# Substitutions in a helical minibinder against a Populus Bet v I/Major latex protein

A tryptophan in a loop is the most distinctive residue of this site, which is otherwise built mostly from helices. The target is a Bet v I/Major latex protein domain-containing protein from Populus, and the binder is a 71-residue minibinder. All structures and binding effects here were computed, and none were measured.

Target sequence: MTYSKSIETKLNGATPDQFYKIFREQASLLRGICGDIVNDIQLADGTKTWKAAPGNRKWIHYSIAPSGNVMKVKDEVETVDDPTKTISFKVLTGAIRDNIIGFKLEVSDDNIARWTVAYTNVAPDDYLNLLESISKTVDNYYAQLN

Starting binder: SAAAARKRELKRKAKRVMEDPALFDREYGGELRQQQQQQQQSQQQQEEDAEEREAAYHRFLFDLIMMIKAQ

Structure prediction before any mutation:
């Protein structure tokens, strides 16, 4: 049985296109933009580009507040839909795979970034809060640039 | 102040380059791109050259972001 839960972030600094582009082709920069949360991020399994396409794989190393423990997750892009600014990912490995099986980003033209997490057992509130923190940090980064 | 002006300049550069990767190729990666274009290349070599340009672009931006944060 697969369930889903979402968290939304209002975009006040980044435009929808700016926010989407980070995840669509510039995720390597998350280690710089969100370094306190994303400790490292690497292309995996022969993936050679940060441009998202089905089958492309990466490792993300998250720092989990407040302990500072590192959570390592490998994911694979499942779908990319540029007209709706939507990217979905499946979780391949990592400590969260027993519960969290996928996640999806949707960026609306109404300045909302929505992360949806697919899970099998326990509502993934900690992971959703982590994704919200990433969204807010990216948004704040663009507030400084714009 | 001079520090504030430098930070604004770095932010403007980061914004421009993040929004337009082709700008990077024209203004900061031009020698590498010109070198690659002068060679007649197989499909495999063209893919490797594109990967090299992308890696240079991401390294440039990461360094720029870190400079902004150090200000």

In the starting model, the binder's first helix placed K11 and K15 against the target's C-terminal end, with M18 and E19 near target K21. Its third helix ran from target K48, T49 and W50 across S28 and L29 to G32. Each mutant was compared with the parent sequence, meaning the best design up to that point.

## M18L, E19L, Y57N and M66L

Putting these four substitutions into the binder made predicted affinity fall sharply. In the parent sequence, M18 lay against target Y141, E19 hydrogen-bonded to target Q18, and Y57 to target Q26, while M66 only grazed target G32. The mutant could not be placed reliably, so no new contacts could be read and no single substitution blamed.

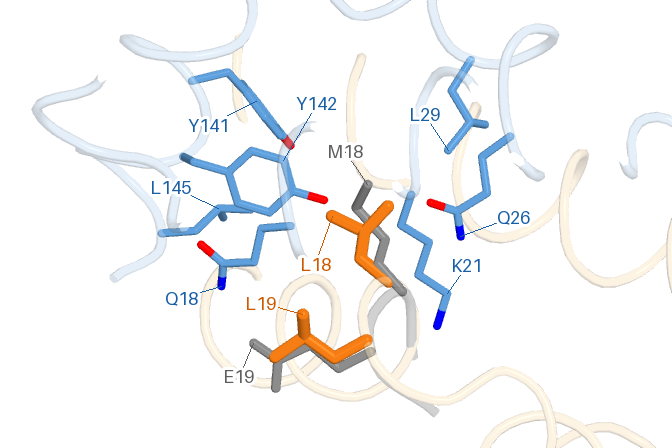
M18L and E19L near target Q18, K21, Q26 and Y141, with old side chains in gray, new ones in orange and target residues in blue. Each close-up shows one of several predicted models, with close polar atoms joined by dashes; only those that persist from model to model count as bonds in the text.

## H58F

With H58F, the binder was predicted to bind better. The histidine had hydrogen-bonded to target S28 and rested against S28 and W50. Phenylalanine gave up that bond but kept both packing partners and reached target Q26 and L29 too. Binder M18 also picked up target L29 and Y142, and binder E54 settled against W50. A nonpolar ring probably suited the space between leucine and tryptophan better than a polar one. H58F was carried forward.

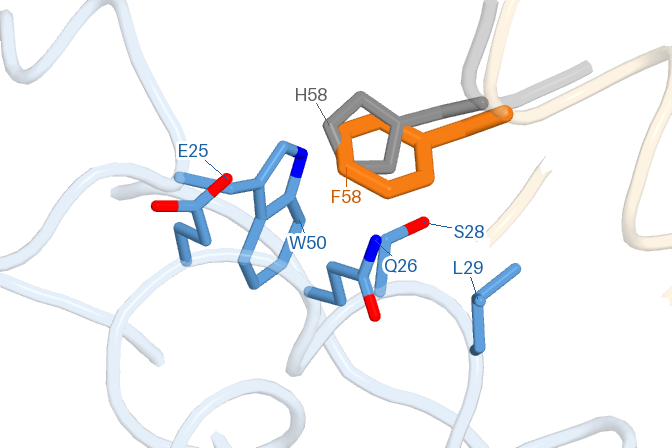
H58F beside target Q26, S28, L29 and W50.

## K11M and F62Y

The K11M/F62Y mutant showed improved binding in the prediction. M11 lay against target Q144 and L145 as the lysine had, but without a charge beside the leucine. Y62 kept the ring's contact with target R31 and G32 and added a hydrogen bond to R31, which its hydroxyl makes possible. Binder M18 lost touch with target Y142. Either substitution could have supplied the gain, and both were kept.

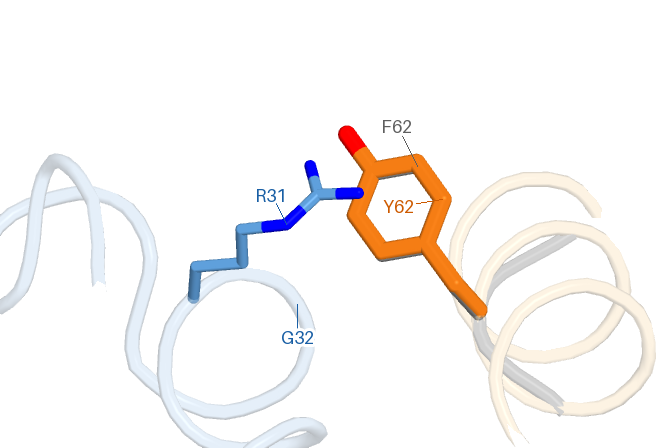
F62Y next to target R31 and G32.

## K7R, A14N, M18P and Y62K

This set was predicted to leave the binder far less able to bind, and it gave no dependable complex. K7 and A14 had only brushed target Q144 and Y141, whereas M18 and Y62 were well engaged. Proline tends to disrupt a helix, and lysine at 62 would bring a positive charge toward target R31. Both were plausible causes, but neither was isolated.

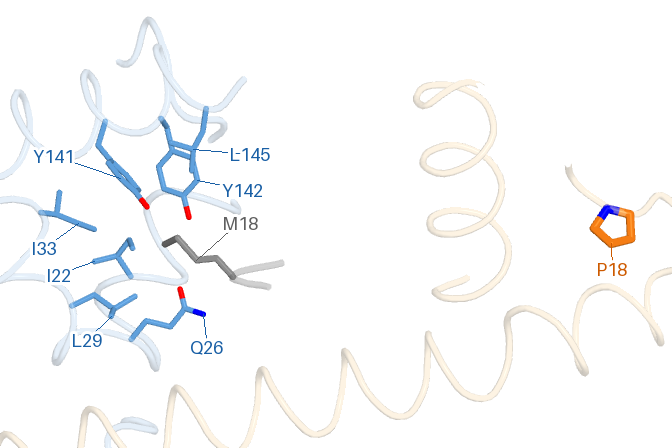
M18P laid onto the parent's binding arrangement, near target Q26, L29 and Y141.

## M18A

The computed effect of M18A, judged against the parent sequence, was a large reduction in binding. M18 had made backbone hydrogen bonds to target K21 and Q26 and nestled against L29 and Y141. With alanine, no trustworthy binding arrangement emerged. Alanine keeps the backbone groups and favors helices, so the likely loss was the long nonpolar side chain filling that space.

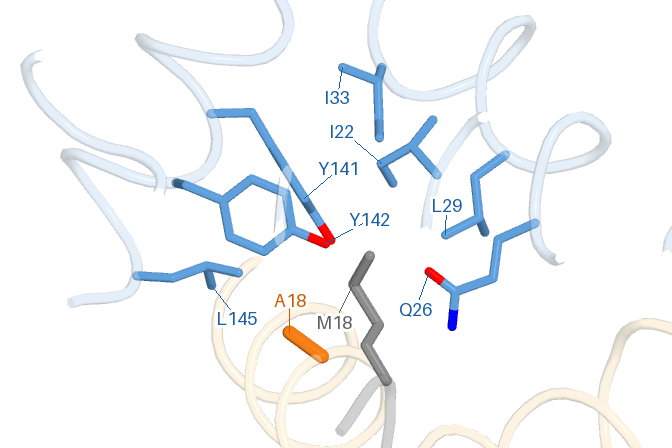
M18A among target I22, L29, I33, Y141 and Y142.

## L64V

When L64V went into the binder, predicted affinity held about level. Neither residue made lasting contact with the target, which probably explains why a smaller side chain was tolerated in the third helix here. The parent sequence kept its leucine.

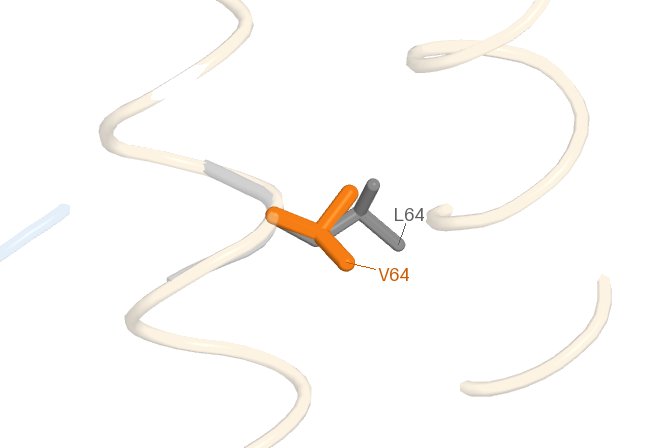
L64V, with no target residue close enough to be drawn.

## K7A, E54R, F58N and Y62H

With these substitutions, the binder was expected to bind much worse, and its placement became uncertain. K7 was marginal, but E54 had hydrogen-bonded to target T49 and the backbone of W50, and F58 and Y62 had covered the stretch from target Q26 to G32. Reversing a charge while shrinking both aromatic side chains probably removed too much, though their shares could not be separated.

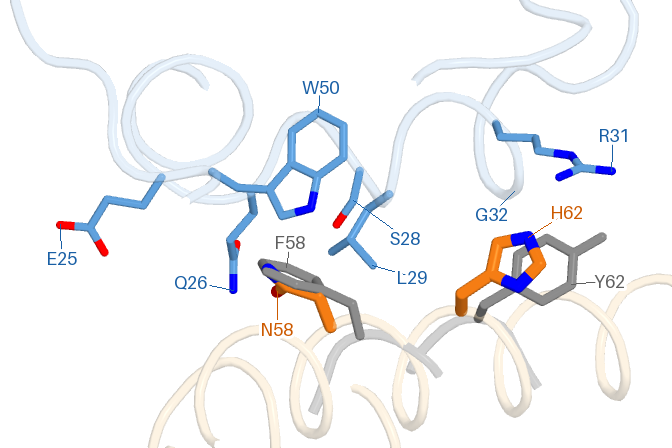
F58N and Y62H near target S28, L29, R31, G32 and W50.

## P21S, Q40G, Q41G and E51I

This mutant showed better modelled binding. I51 leaned on target K48 as the glutamate had, perhaps suiting the lysine's hydrocarbon stem. Binder P21 had skimmed target K21, while S21 made no persistent contact, and loop positions 40 and 41 made none before or after. Binder E19 lost its hydrogen bond to target Q18. The contacts did not explain the gain, and all four substitutions were carried forward together.

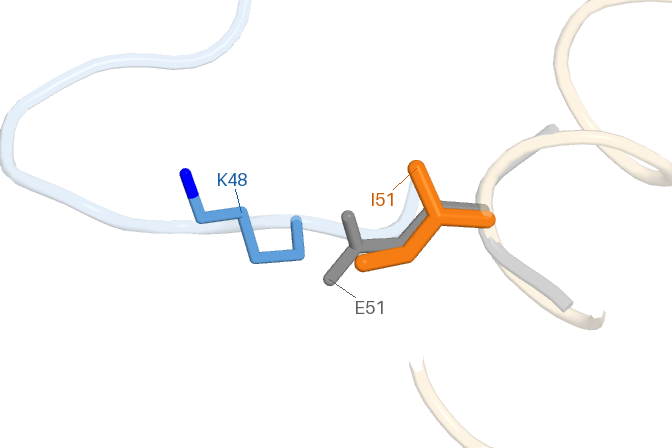
E51I beside target K48.

## M18H and Y57S

This pair was predicted to leave the binder much less able to bind. H18 kept the backbone hydrogen bonds, added hydrogen bonds to target Q26, Y141 and Y142, and lay against both tyrosines, but it lost target L29. S57 dropped the tyrosine's bond to Q26 and made no stable contact. Extra hydrogen bonds were therefore no guarantee of improvement. Burying a polar ring may have been costly, but losing Y57 could equally have been responsible.

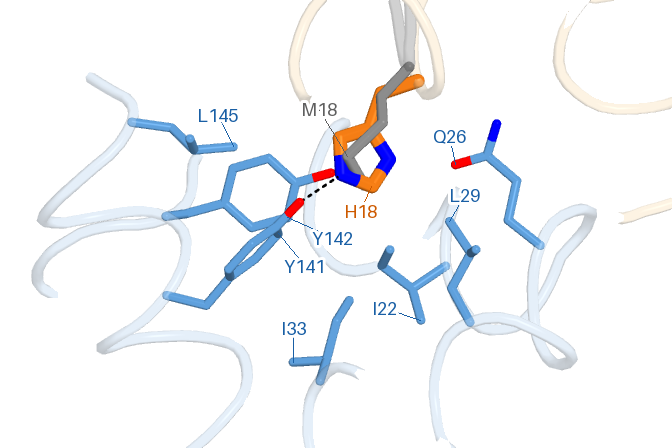
M18H among target Q26, L29, Y141 and Y142.

## E19K

The predicted effect of E19K was a steep drop in binding, with no reliable complex. E19's only remaining steady contact had been a backbone hydrogen bond to target K21, which lysine could in principle also make. Charge was the likelier explanation, since an acid near K21 had been replaced by a side chain that would repel it.

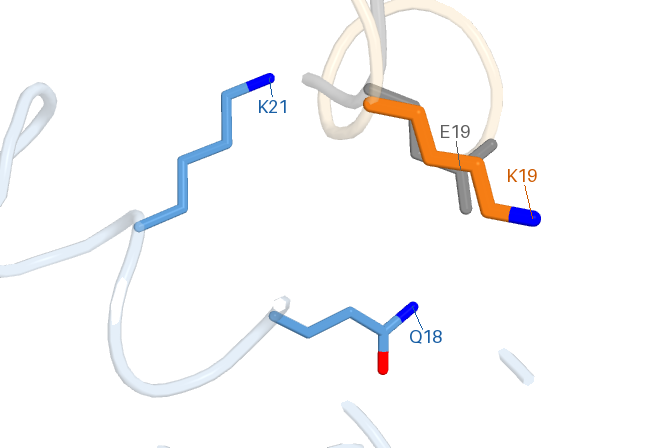
E19K near target Q18 and K21.

## D49N

Putting D49N into the binder left predicted affinity about where it was. Binder position 49 had no sustained contact with the target as either residue. Binder E19 regained its hydrogen bond to target Q18 without evident benefit, and D49N was not kept.

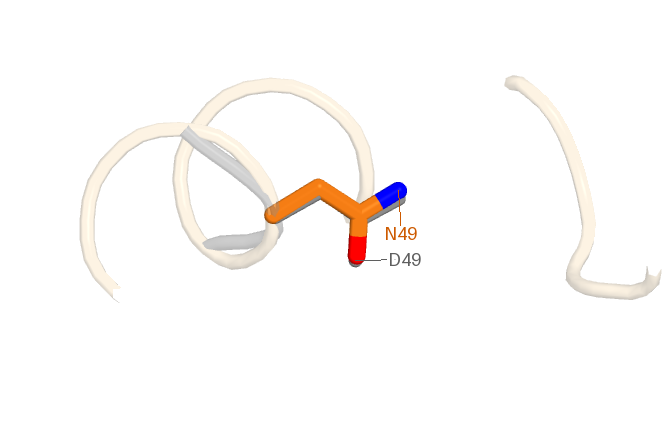
D49N, with no target residue near enough to be shown.

## E19Y, Y57W, F58W and M66E

With this combination, the binder was predicted to bind far worse and could not be positioned with confidence. It removed the acid near target K21, replaced the tyrosine bonded to target Q26, enlarged the ring against target L29 and W50, and put a charge near target G32. The tryptophans may have crowded the site, but the change at 19 could have been enough by itself.

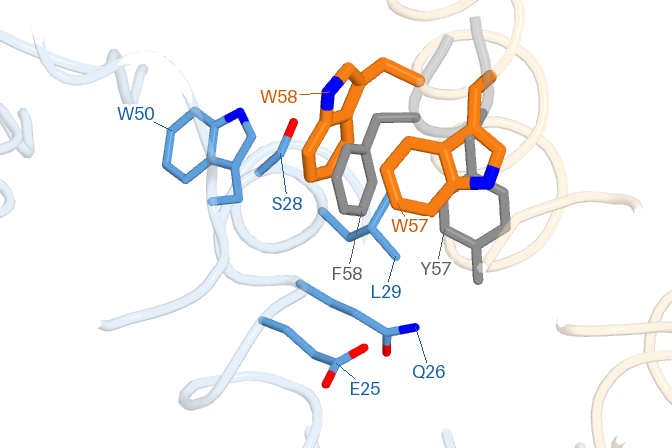
F58W and Y57W overlaid on the parent's binding arrangement, near target Q26, S28, L29 and W50.

## L23V and G30P

The L23V/G30P mutant showed essentially unchanged binding in the model. Both positions lay in the binder's second helix, with no regular target contact before or after, which may be why even proline was tolerated. Neither substitution was retained.

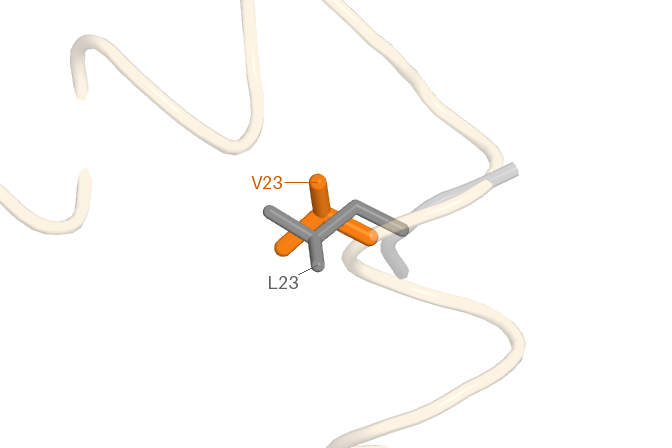
L23V, with no target residue within drawing range.

## K13I, Q46R, F58H and Y62F

These substitutions were predicted to leave the binder about as able to bind as the parent sequence. H58 recovered its hydrogen bond to target S28 but gave up Q26 and L29. F62 stayed against target R31 and G32 without the hydrogen bond. Binder M18 lost target L29, binder E19 regained target Q18, and positions 13 and 46 remained out of steady contact.

Restoring both starting residues might have been expected to hurt, and the contacts did not show why it was tolerated. The advantage of F58, and any from Y62, may depend on the rest of the sequence. The parent sequence stayed as it was.

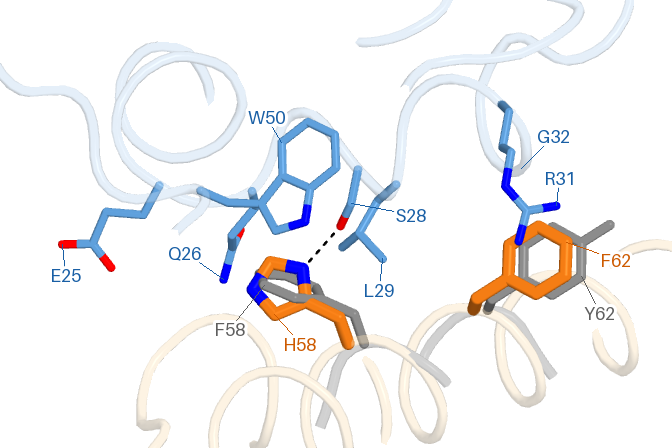
F58H and Y62F beside target S28, L29, R31, G32 and W50.

## K69L

The computed effect of K69L was a severe loss of binding, with no credible placement on the target. K69 had hydrogen-bonded to the backbone of target G32, near the end of a target helix. Leucine's side chain cannot donate a hydrogen bond, so the substitution probably removed a polar anchor.

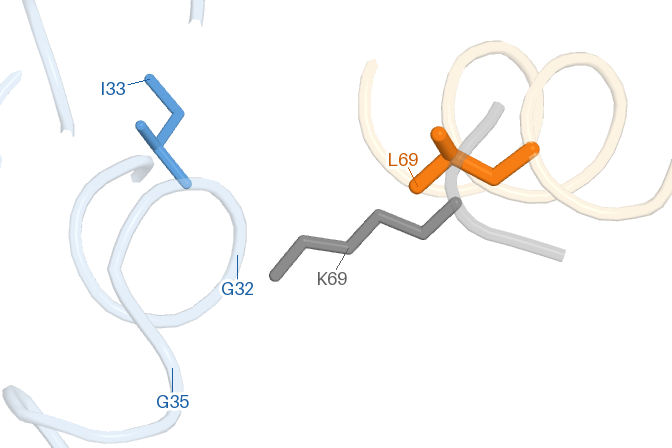
K69L superimposed on the parent's binding arrangement, near target G32, I33 and G35.

## K15Q, E54Q, L61I and K69V

When these four went into the binder, predicted affinity fell heavily and the complex became unreliable. K15 had touched target L145 and hydrogen-bonded to N146, E54 had held target T49 and W50, and L61 had rested on target L29. Valine at 69, like leucine, could not replace the lysine's bond to target G32. That alone might have sufficed, so the other three could not be judged individually.

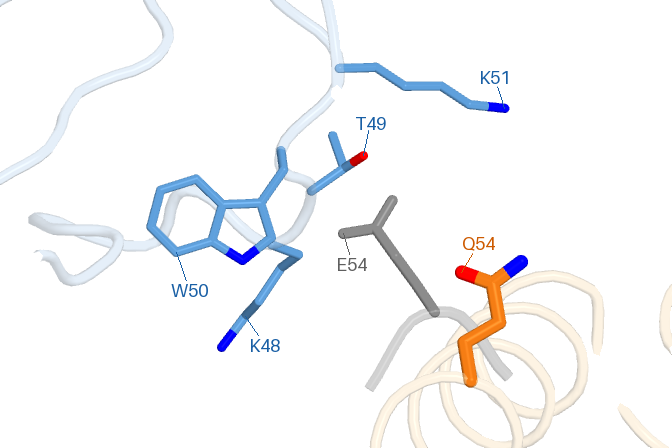
E54Q laid onto the parent's binding arrangement, near target K48, T49, W50 and K51.

## What this target wants from a binder

The best design carried K11M, P21S, Q40G, Q41G, E51I, H58F and F62Y. It was predicted to bind far better than the starting binder, with a confidently modelled interface.

Final binder: SAAAARKRELMRKAKRVMEDSALFDREYGGELRQQQQQQGGSQQQQEEDAIEREAAYFRFLYDLIMMIKAQ

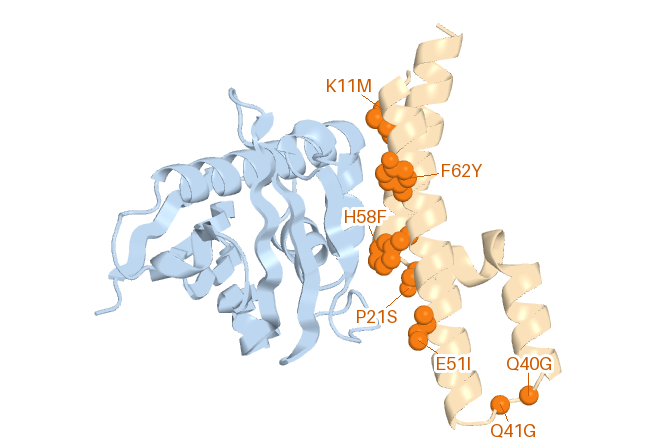
The final complex, with the target in pale blue, the binder in pale orange and side chains that differ from the start as orange spheres.

The predictions favored a nonpolar core around target L29 and Y141, supplied by binder M18, L61 and I65, although I65 was never varied. They favored aromatic rings at binder 58, against target L29 and W50, and at 62, over target R31 and G32. Phenylalanine and tyrosine served in the best design, but histidine and phenylalanine did about as well in one combination.

Around that core, the predictions favored an acid at binder 19 near target K21 and a lysine at 69 reaching the G32 backbone. Binder K15, E54 and Y57 hydrogen-bonded to target N146, T49 and Q26 respectively, and look worth keeping, though they were only changed alongside other residues. M11 and I51 offered nonpolar surface to target L145 and K48, with their individual value unresolved.

The clearest things to avoid, going by single substitutions, were cutting M18 back to alanine, reversing the charge at 19 and making 69 nonpolar. Binder positions 23, 30, 49 and 64 tolerated the changes tried, with no predicted gain.